# Side-chain changes in a minibinder against a Bacillota flavodoxin

The target is a flavodoxin from Bacillota, possibly a single domain of the full protein. Flavodoxins are small electron carriers that use a flavin cofactor.

Target sequence: MNIEVRYYSKSGNTKKIADAIAKQAGISAKPIHEPMQGKVDILFLGTGLYAFDIDPELKKYILTLNPANIKKVVVFSTAAIVKSAYEKTKKYLQDQGLTVSDAEYHCPGHYMILRTGRPNSDDIKKAEQFAKSIINSL

Starting binder, a helical miniprotein of 78 residues: DEEEEVLRMLERLSKKLPADIMHKLLMLVLSLGRASEGELRRKVEEFMDKYGISEEIRRKIRKMALKLWRFHRKELAQ

Computed backbone of the complex, before any changes:
């Protein structure tokens, strides 16, 4: 079982969630530009949605992914205003030929004066529970 | 509560406006936290004129801008 965690995080909100997920898998979370080696059974892919759209850097990253090397992508996100980046991220992943899990995690993330203090410890605990659930279902 | 109301208004508007315009509007209102309500209203009208905003959407922007600005001023005072 090869599990990888990759995140795109400008403010550190999504990194906090990525770290929590990677801990459950016994690995380190890495930013999206860190290469992956070999075949990946589960890629946890995380992004923040602080304004109203997905960052072009994440879109560019998804175009570098090879579906032959990744069995399934599990999306997680943090957002202040819009609930989740899941639907938009899923679309880009599917357009690239990747298989995307229906199970996803999202939580609030601090943006300017909004969602102050989020992600909090409860958001992190829920991310850990989500990761455990995905890993245990393998 | 007041933050949740503002967040709902922002989310609804984000479905009707391009993302870059929404971002610029948010930044405009937050830059005016120390300005008068009169100046806020003037700057928001200028913004809507610049981007050709329809009258239906203008009503929603005016409500959102005032609510966000009032919330922002409360946060500045703390």
């Amino acid at each position: 079982m090869n599990i990888e965690v990759r995140y795109y995080s400008k403010s550190g909100n999504t990194k906090k969630i990525a770290d929590a997920i990677a801990k459950q898998a016994g690995i380190s979370a890495k930013p999206i530009h860190e290469p992956m080696q070999g075949k990946v059974d589960i890629l946890f892919l995380g992004t923040g949605l602080y304004a109203f759209d997905i960052d072009p850097e994440l879109k560019k990253y998804i175009l570098t992914l090879n579906p032959a090397n990744i069995k399934k992508v599990v999306v997680f996100s943090t957002a202040a205003i819009v609930k989740s980046a899941y639907e938009k991220t899923k679309k880009y992943l599917q357009d690239q030929g990747l298989t995307v899990s229906d199970a996803e995690y999202h939580c609030p993330g601090h943006y300017m004066i909004l969602r102050t203090g989020r992600p909090n410890s409860d958001d992190i605990k829920k991310a850990e529970q989500f990761a455990k659930s995905i890993i245990n279902s393998l | 509560d007041e933050e949740e109301e503002v967040l709902r208004m922002l989310e609804r508007l984000s479905k009707k406006l391009p993302a870059d315009i929404m971002h610029k509007l948010l930044m405009l209102v937050l830059s005016l936290g120390r300005a008068s309500e009169g100046e806020l209203r003037r700057k928001v009208e200028e913004f809507m004129d610049k981007y050709g905003i329809s009258e239906e959407i203008r009503r929603k922007i005016r409500k959102m801008a005032l609510k966000l600005w009032r919330f922002h001023r409360k946060e500045l005072a703390q």

The site lies on target loops, in three stretches: Ala51 to Asp53, Ala80 to Lys83, and Tyr111 to Arg115. It is largely hydrophobic, with the rings of Phe52 and Tyr111 and the nonpolar side chains of Ile81, Met112, Ile113 and Leu114. The starting binder meets these loops with helices 1, 2 and 4. Its polar links include a salt bridge from binder Glu4 to target Arg115.

All structures and binding effects described here come from a prediction model, and none was measured in the laboratory. Each mutant carries one change and is compared with the template, meaning the best design up to that point.

## E3M

Replacing binder Glu3 in helix 1 with methionine is predicted to be deleterious. In the template, the glutamate hydrogen-bonds to the backbone of target Arg115. The mutant cannot be placed reliably on the target, so its contacts are unknown. Methionine has a similar reach but no carboxylate, which makes loss of that bond a likely cause.

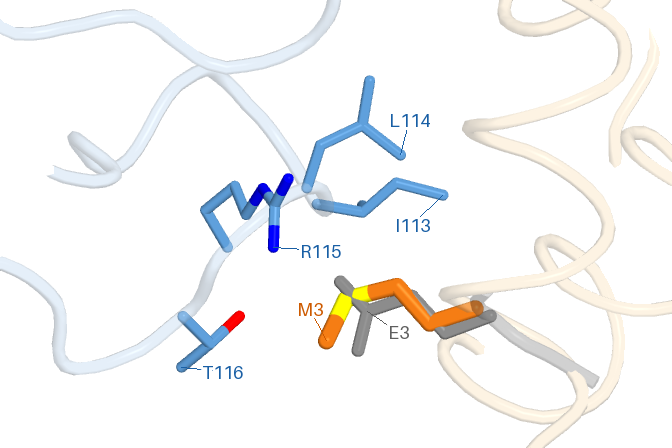
E3M beside target Ile113, Leu114, Arg115 and Thr116, with the old side chain in gray, the new one in orange and target residues in blue. Throughout, dashed lines are the polar contacts of just the one model drawn; the text goes by what most predictions agree on, which may be fewer bonds.

## M27F

M27F, in helix 2, scores about level with the template and is not kept. Binder Met27 rests against target Met112, and the phenylalanine does the same. The position seems to accept either hydrophobic side chain, with the ring finding no additional partner.

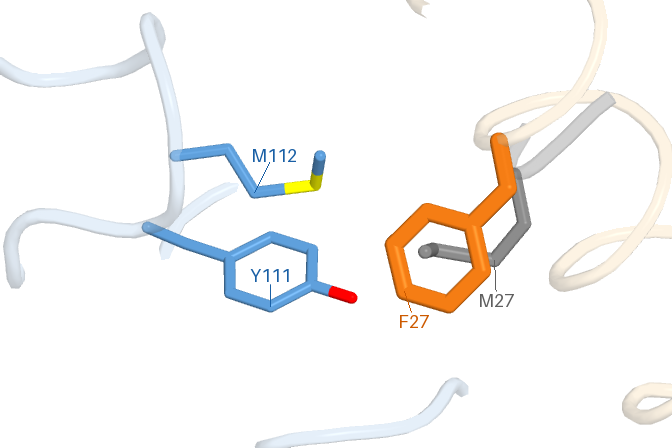
M27F with target Tyr111 and Met112.

## L7F

Predicted affinity falls with L7F. Binder Leu7, in helix 1, sits among target Ile81, Leu114 and Arg115, where two of the loops come together. With phenylalanine there, the model gives no dependable arrangement of the complex. A rigid, flat ring may fit poorly in a space that accommodates a branched aliphatic chain.

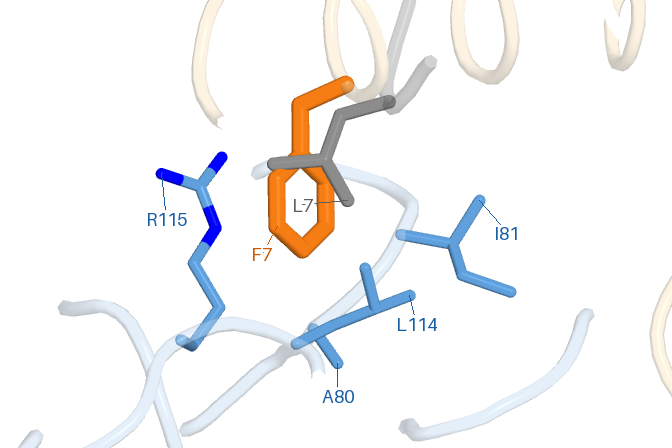
L7F with target Ala80, Ile81, Leu114 and Arg115.

## S14M

The helix 1 change S14M is predicted to be neutral, and the template keeps its serine. Binder Ser14 lies against target Phe52, whereas the longer methionine reaches target Ala51 and Ile81. Elsewhere, binder Leu26 gains contact with target Met112, while binder Met22 loses target Phe52. These gains and losses plausibly cancel.

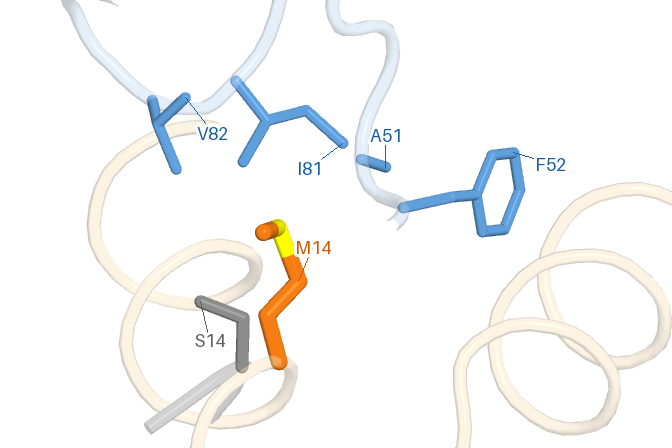
S14M near target Ala51, Phe52, Ile81 and Val82.

## L7W

With tryptophan at binder position 7, the mutant ranks lower than the template. The leucine's contacts with target Ile81, Leu114 and Arg115 give way to a complex too uncertain to interpret. Tryptophan is larger still than phenylalanine, and the two results together suggest that this spot has little room for aromatic bulk.

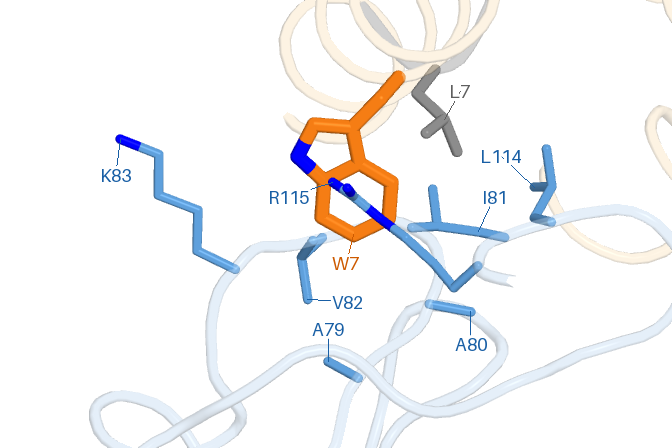
L7W with target Ala79 to Lys83, Leu114 and Arg115.

## H23I

H23I scores below the template. Binder His23, in helix 2, forms a hydrogen bond with target Tyr111, which an isoleucine side chain cannot make. The mutant has no reliable modelled position on the target, so the cause can only be inferred: it may be the missing bond, the loss of the ring's flat shape, or both.

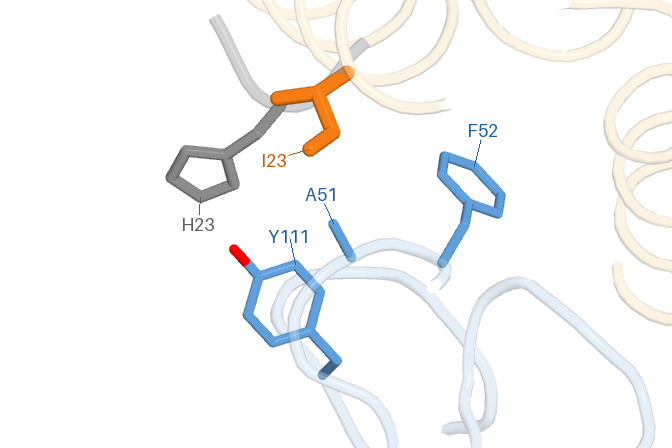
H23I beside target Ala51, Phe52 and Tyr111.

## E3L

Leucine in place of binder Glu3 lowers predicted affinity. As with methionine, the group that bonds to the backbone of target Arg115 is gone, and the model does not settle on a binding geometry. Hydrophobic surface appears to be no substitute for that polar link.

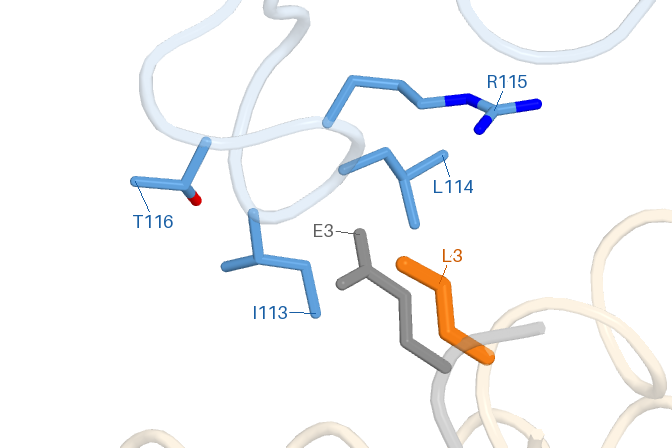
E3L with target Ile113, Leu114, Arg115 and Thr116.

## M22D

M22D, in helix 2, is predicted to be deleterious. Binder Met22 lies against the ring of target Phe52, a common and favorable pairing in proteins. The mutant's placement is too doubtful to show what replaces it. Aspartate is short, charged and costly to strip of water, so it probably makes a poor partner for this nonpolar ring.

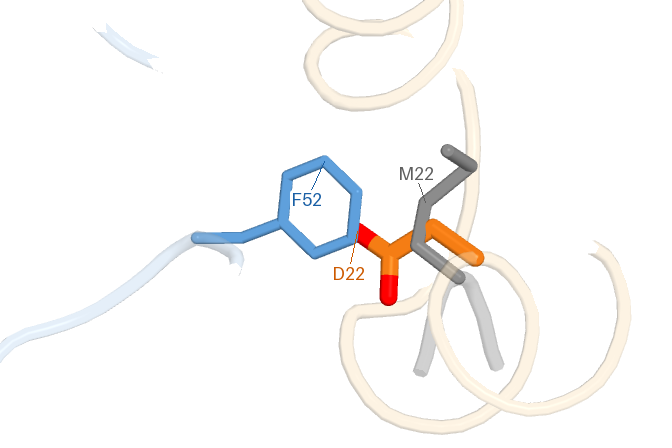
M22D next to target Phe52.

## E3S

The E3S mutant ranks lower than the template. Where binder Glu3 bonds to the backbone of target Arg115, serine yields no trustworthy picture of the interface. Serine can form hydrogen bonds, but it is much shorter and uncharged. Polarity alone therefore seems insufficient, and the glutamate's reach or charge probably matters too.

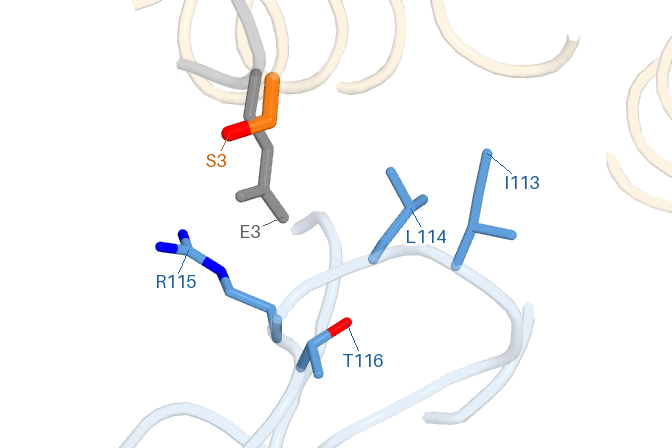
E3S with target Ile113, Leu114, Arg115 and Thr116.

## E11A

Predicted affinity is essentially unchanged by E11A, which is not carried forward. Binder Glu11, in helix 1, only grazes target Ile81 and Lys83, and alanine retains a marginal contact with Ile81. Binder Leu26 also picks up target Met112, to no evident advantage. The glutamate appears to contribute little from its place at the rim of the interface.

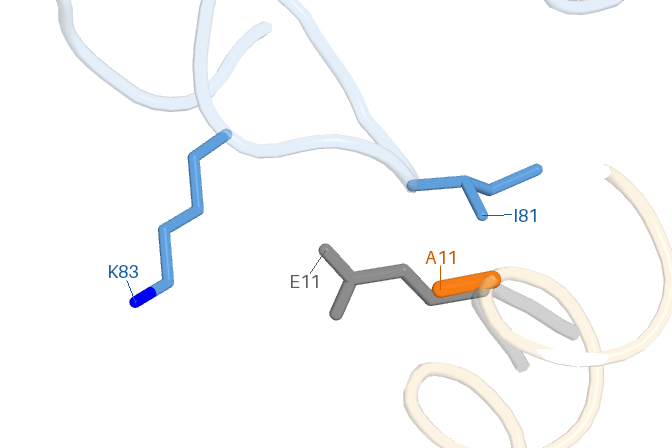
E11A near target Ile81 and Lys83.

## L26F

L26F, in helix 2, is predicted to be beneficial, and this mutant becomes the template. Binder Leu26 contacts target Tyr111. The phenylalanine keeps that partner and extends to target Phe52, Met112 and Leu114, while binder His23 also comes to rest against Phe52. The larger ring probably fills a hydrophobic space between two target loops that leucine leaves partly empty, and it has aromatic neighbors in both.

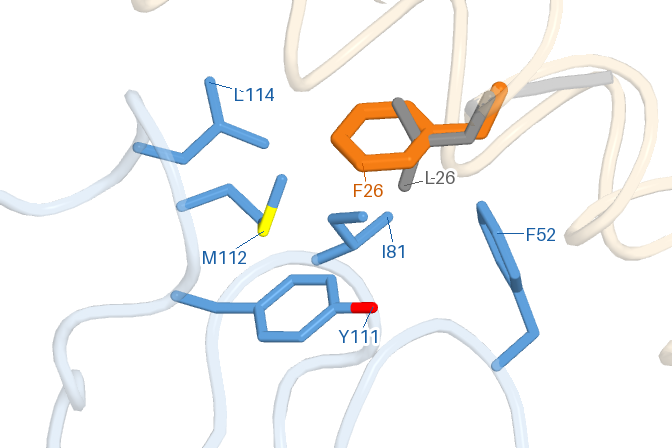
L26F among target Phe52, Ile81, Tyr111, Met112 and Leu114.

## E3L again

Made on the template that now carries Phe26, E3L scores far below it. Binder Glu3 still bonds to the backbone of target Arg115 in this template, and with leucine the docking again becomes uncertain. The added packing in helix 2 apparently does not make the polar anchor in helix 1 dispensable.

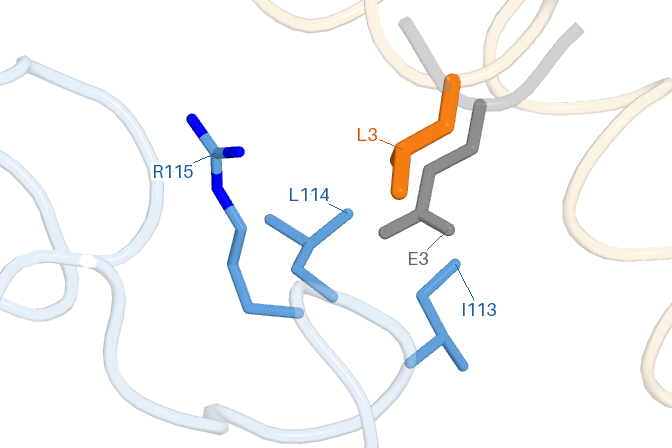
E3L beside target Ile113, Leu114 and Arg115.

## L7I

Predicted affinity rises with L7I, which joins L26F in the template. Binder Ile7 touches the same target residues as the leucine: Ile81, Leu114 and Arg115. Elsewhere, binder His23 loses a contact with target Ala51, so the contacts do not explain the gain. Isoleucine matches leucine in size but branches closer to the backbone, and that shape may simply fit more snugly.

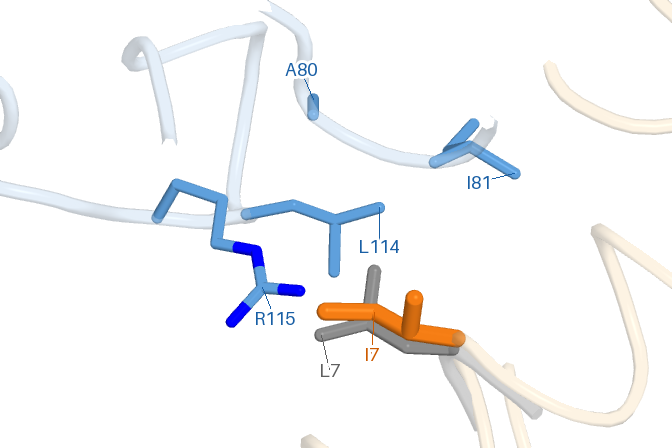
L7I with target Ala80, Ile81, Leu114 and Arg115.

## M22Y

M22Y is predicted to be strongly deleterious. The tyrosine contacts target Phe52 as binder Met22 does, but binder Leu10 and Phe26 both lose their hold on that ring. The stiff, bulky side chain may keep Phe52 from nesting among its other partners. Taken with M22D, this suggests that position 22 suits a flexible, nonpolar side chain of moderate size.

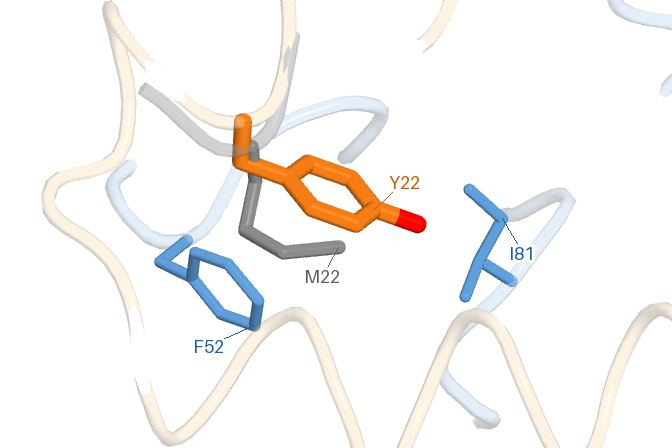
M22Y near target Phe52 and Ile81.

## E75L

The helix 4 change E75L scores above the template and is carried forward with L7I and L26F. Binder Glu75 has no consistent contact with the target, whereas the leucine settles against target Ile113. Binder Leu30, Phe71 and His72 already touch that isoleucine, so the new side chain probably helps to enclose it and shield it from water.

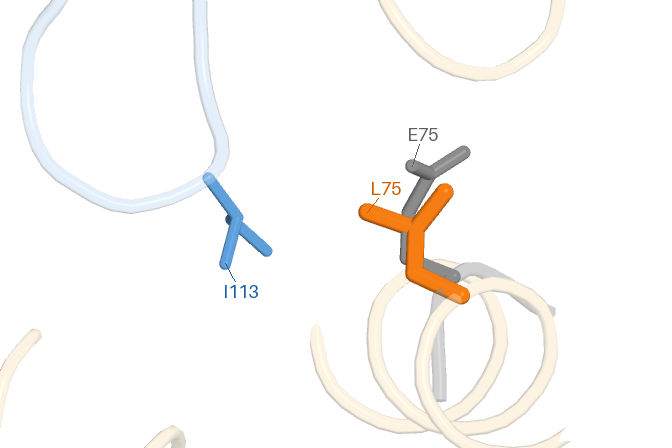
E75L next to target Ile113.

## E11F

Phenylalanine at binder position 11 ranks lower than the template. Here Glu11 only brushes target Ile81, Val82 and Lys83, while the ring makes fuller contact with Ile81 and Val82. That added packing does not account for the decline. Because alanine is neutral on the starting template, the bulk of the ring is a likelier cause than loss of the charge.

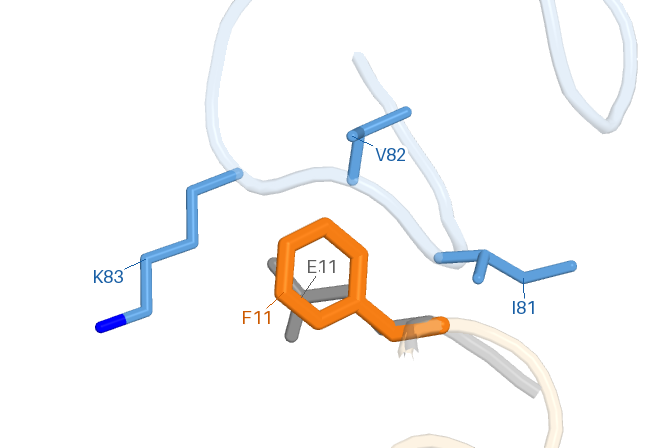
E11F with target Ile81, Val82 and Lys83.

## I7Y

Predicted affinity falls sharply with I7Y. The tyrosine keeps the isoleucine's contacts with target Leu114 and Arg115 and adds a hydrogen bond to the Arg115 backbone, but it gives up target Ile81. Binder Glu3 loses its own bond to that backbone, and binder Leu10 parts from target Phe52. The ring seems to disturb the seating of helix 1, in keeping with the results for phenylalanine and tryptophan at this position.

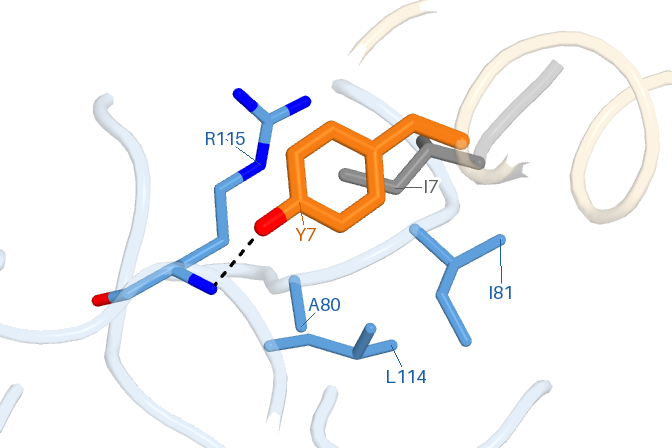
I7Y with target Ala80, Ile81, Leu114 and Arg115.

## L7I, L26F and E75L together

The highest-ranked design in the series carries L7I, L26F and E75L, one change in each of the helices that meet the target. It ranks far above the starting binder, and its interface is predicted with confidence.

Final sequence: DEEEEVIRMLERLSKKLPADIMHKLFMLVLSLGRASEGELRRKVEEFMDKYGISEEIRRKIRKMALKLWRFHRKLLAQ

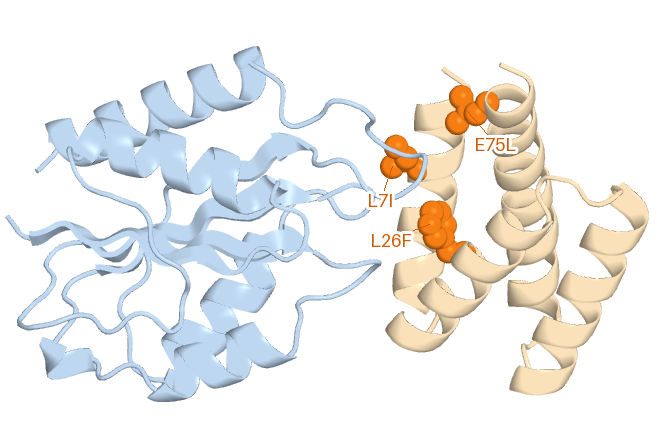
The whole final complex, with the target in pale blue, the binder in pale orange and the side chains that differ from the start as orange spheres.

## What the target wants from a binder

The predictions favor a closely fitted hydrophobic face. At binder position 26 they prefer an aromatic ring that spans target Phe52, Tyr111, Met112 and Leu114. At position 7 they prefer a branched aliphatic chain against target Ile81, Leu114 and Arg115, with isoleucine ahead of leucine. Target Phe52 is best served by a flexible methionine at position 22, alongside binder Leu10, Ser14 and Ala19. Around target Ile113, a leucine at position 75 adds to the cover given by binder Leu30, Phe71 and His72.

The predictions also favor keeping the polar anchors: binder Glu3 for the backbone of target Arg115, and binder His23 for target Tyr111. The salt bridge from binder Glu4 to Arg115 persists in the final model, although no mutant tests it. There is more freedom elsewhere, since the starting binder tolerates alanine at position 11, methionine at 14 or phenylalanine at 27.

The changes to avoid, by these predictions, are aromatic rings at binder position 7, phenylalanine at 11, aspartate or tyrosine at 22, isoleucine at 23, and nonpolar or short replacements for Glu3. Added hydrophobic surface appears to help where the target leaves room for it and the neighboring contacts survive.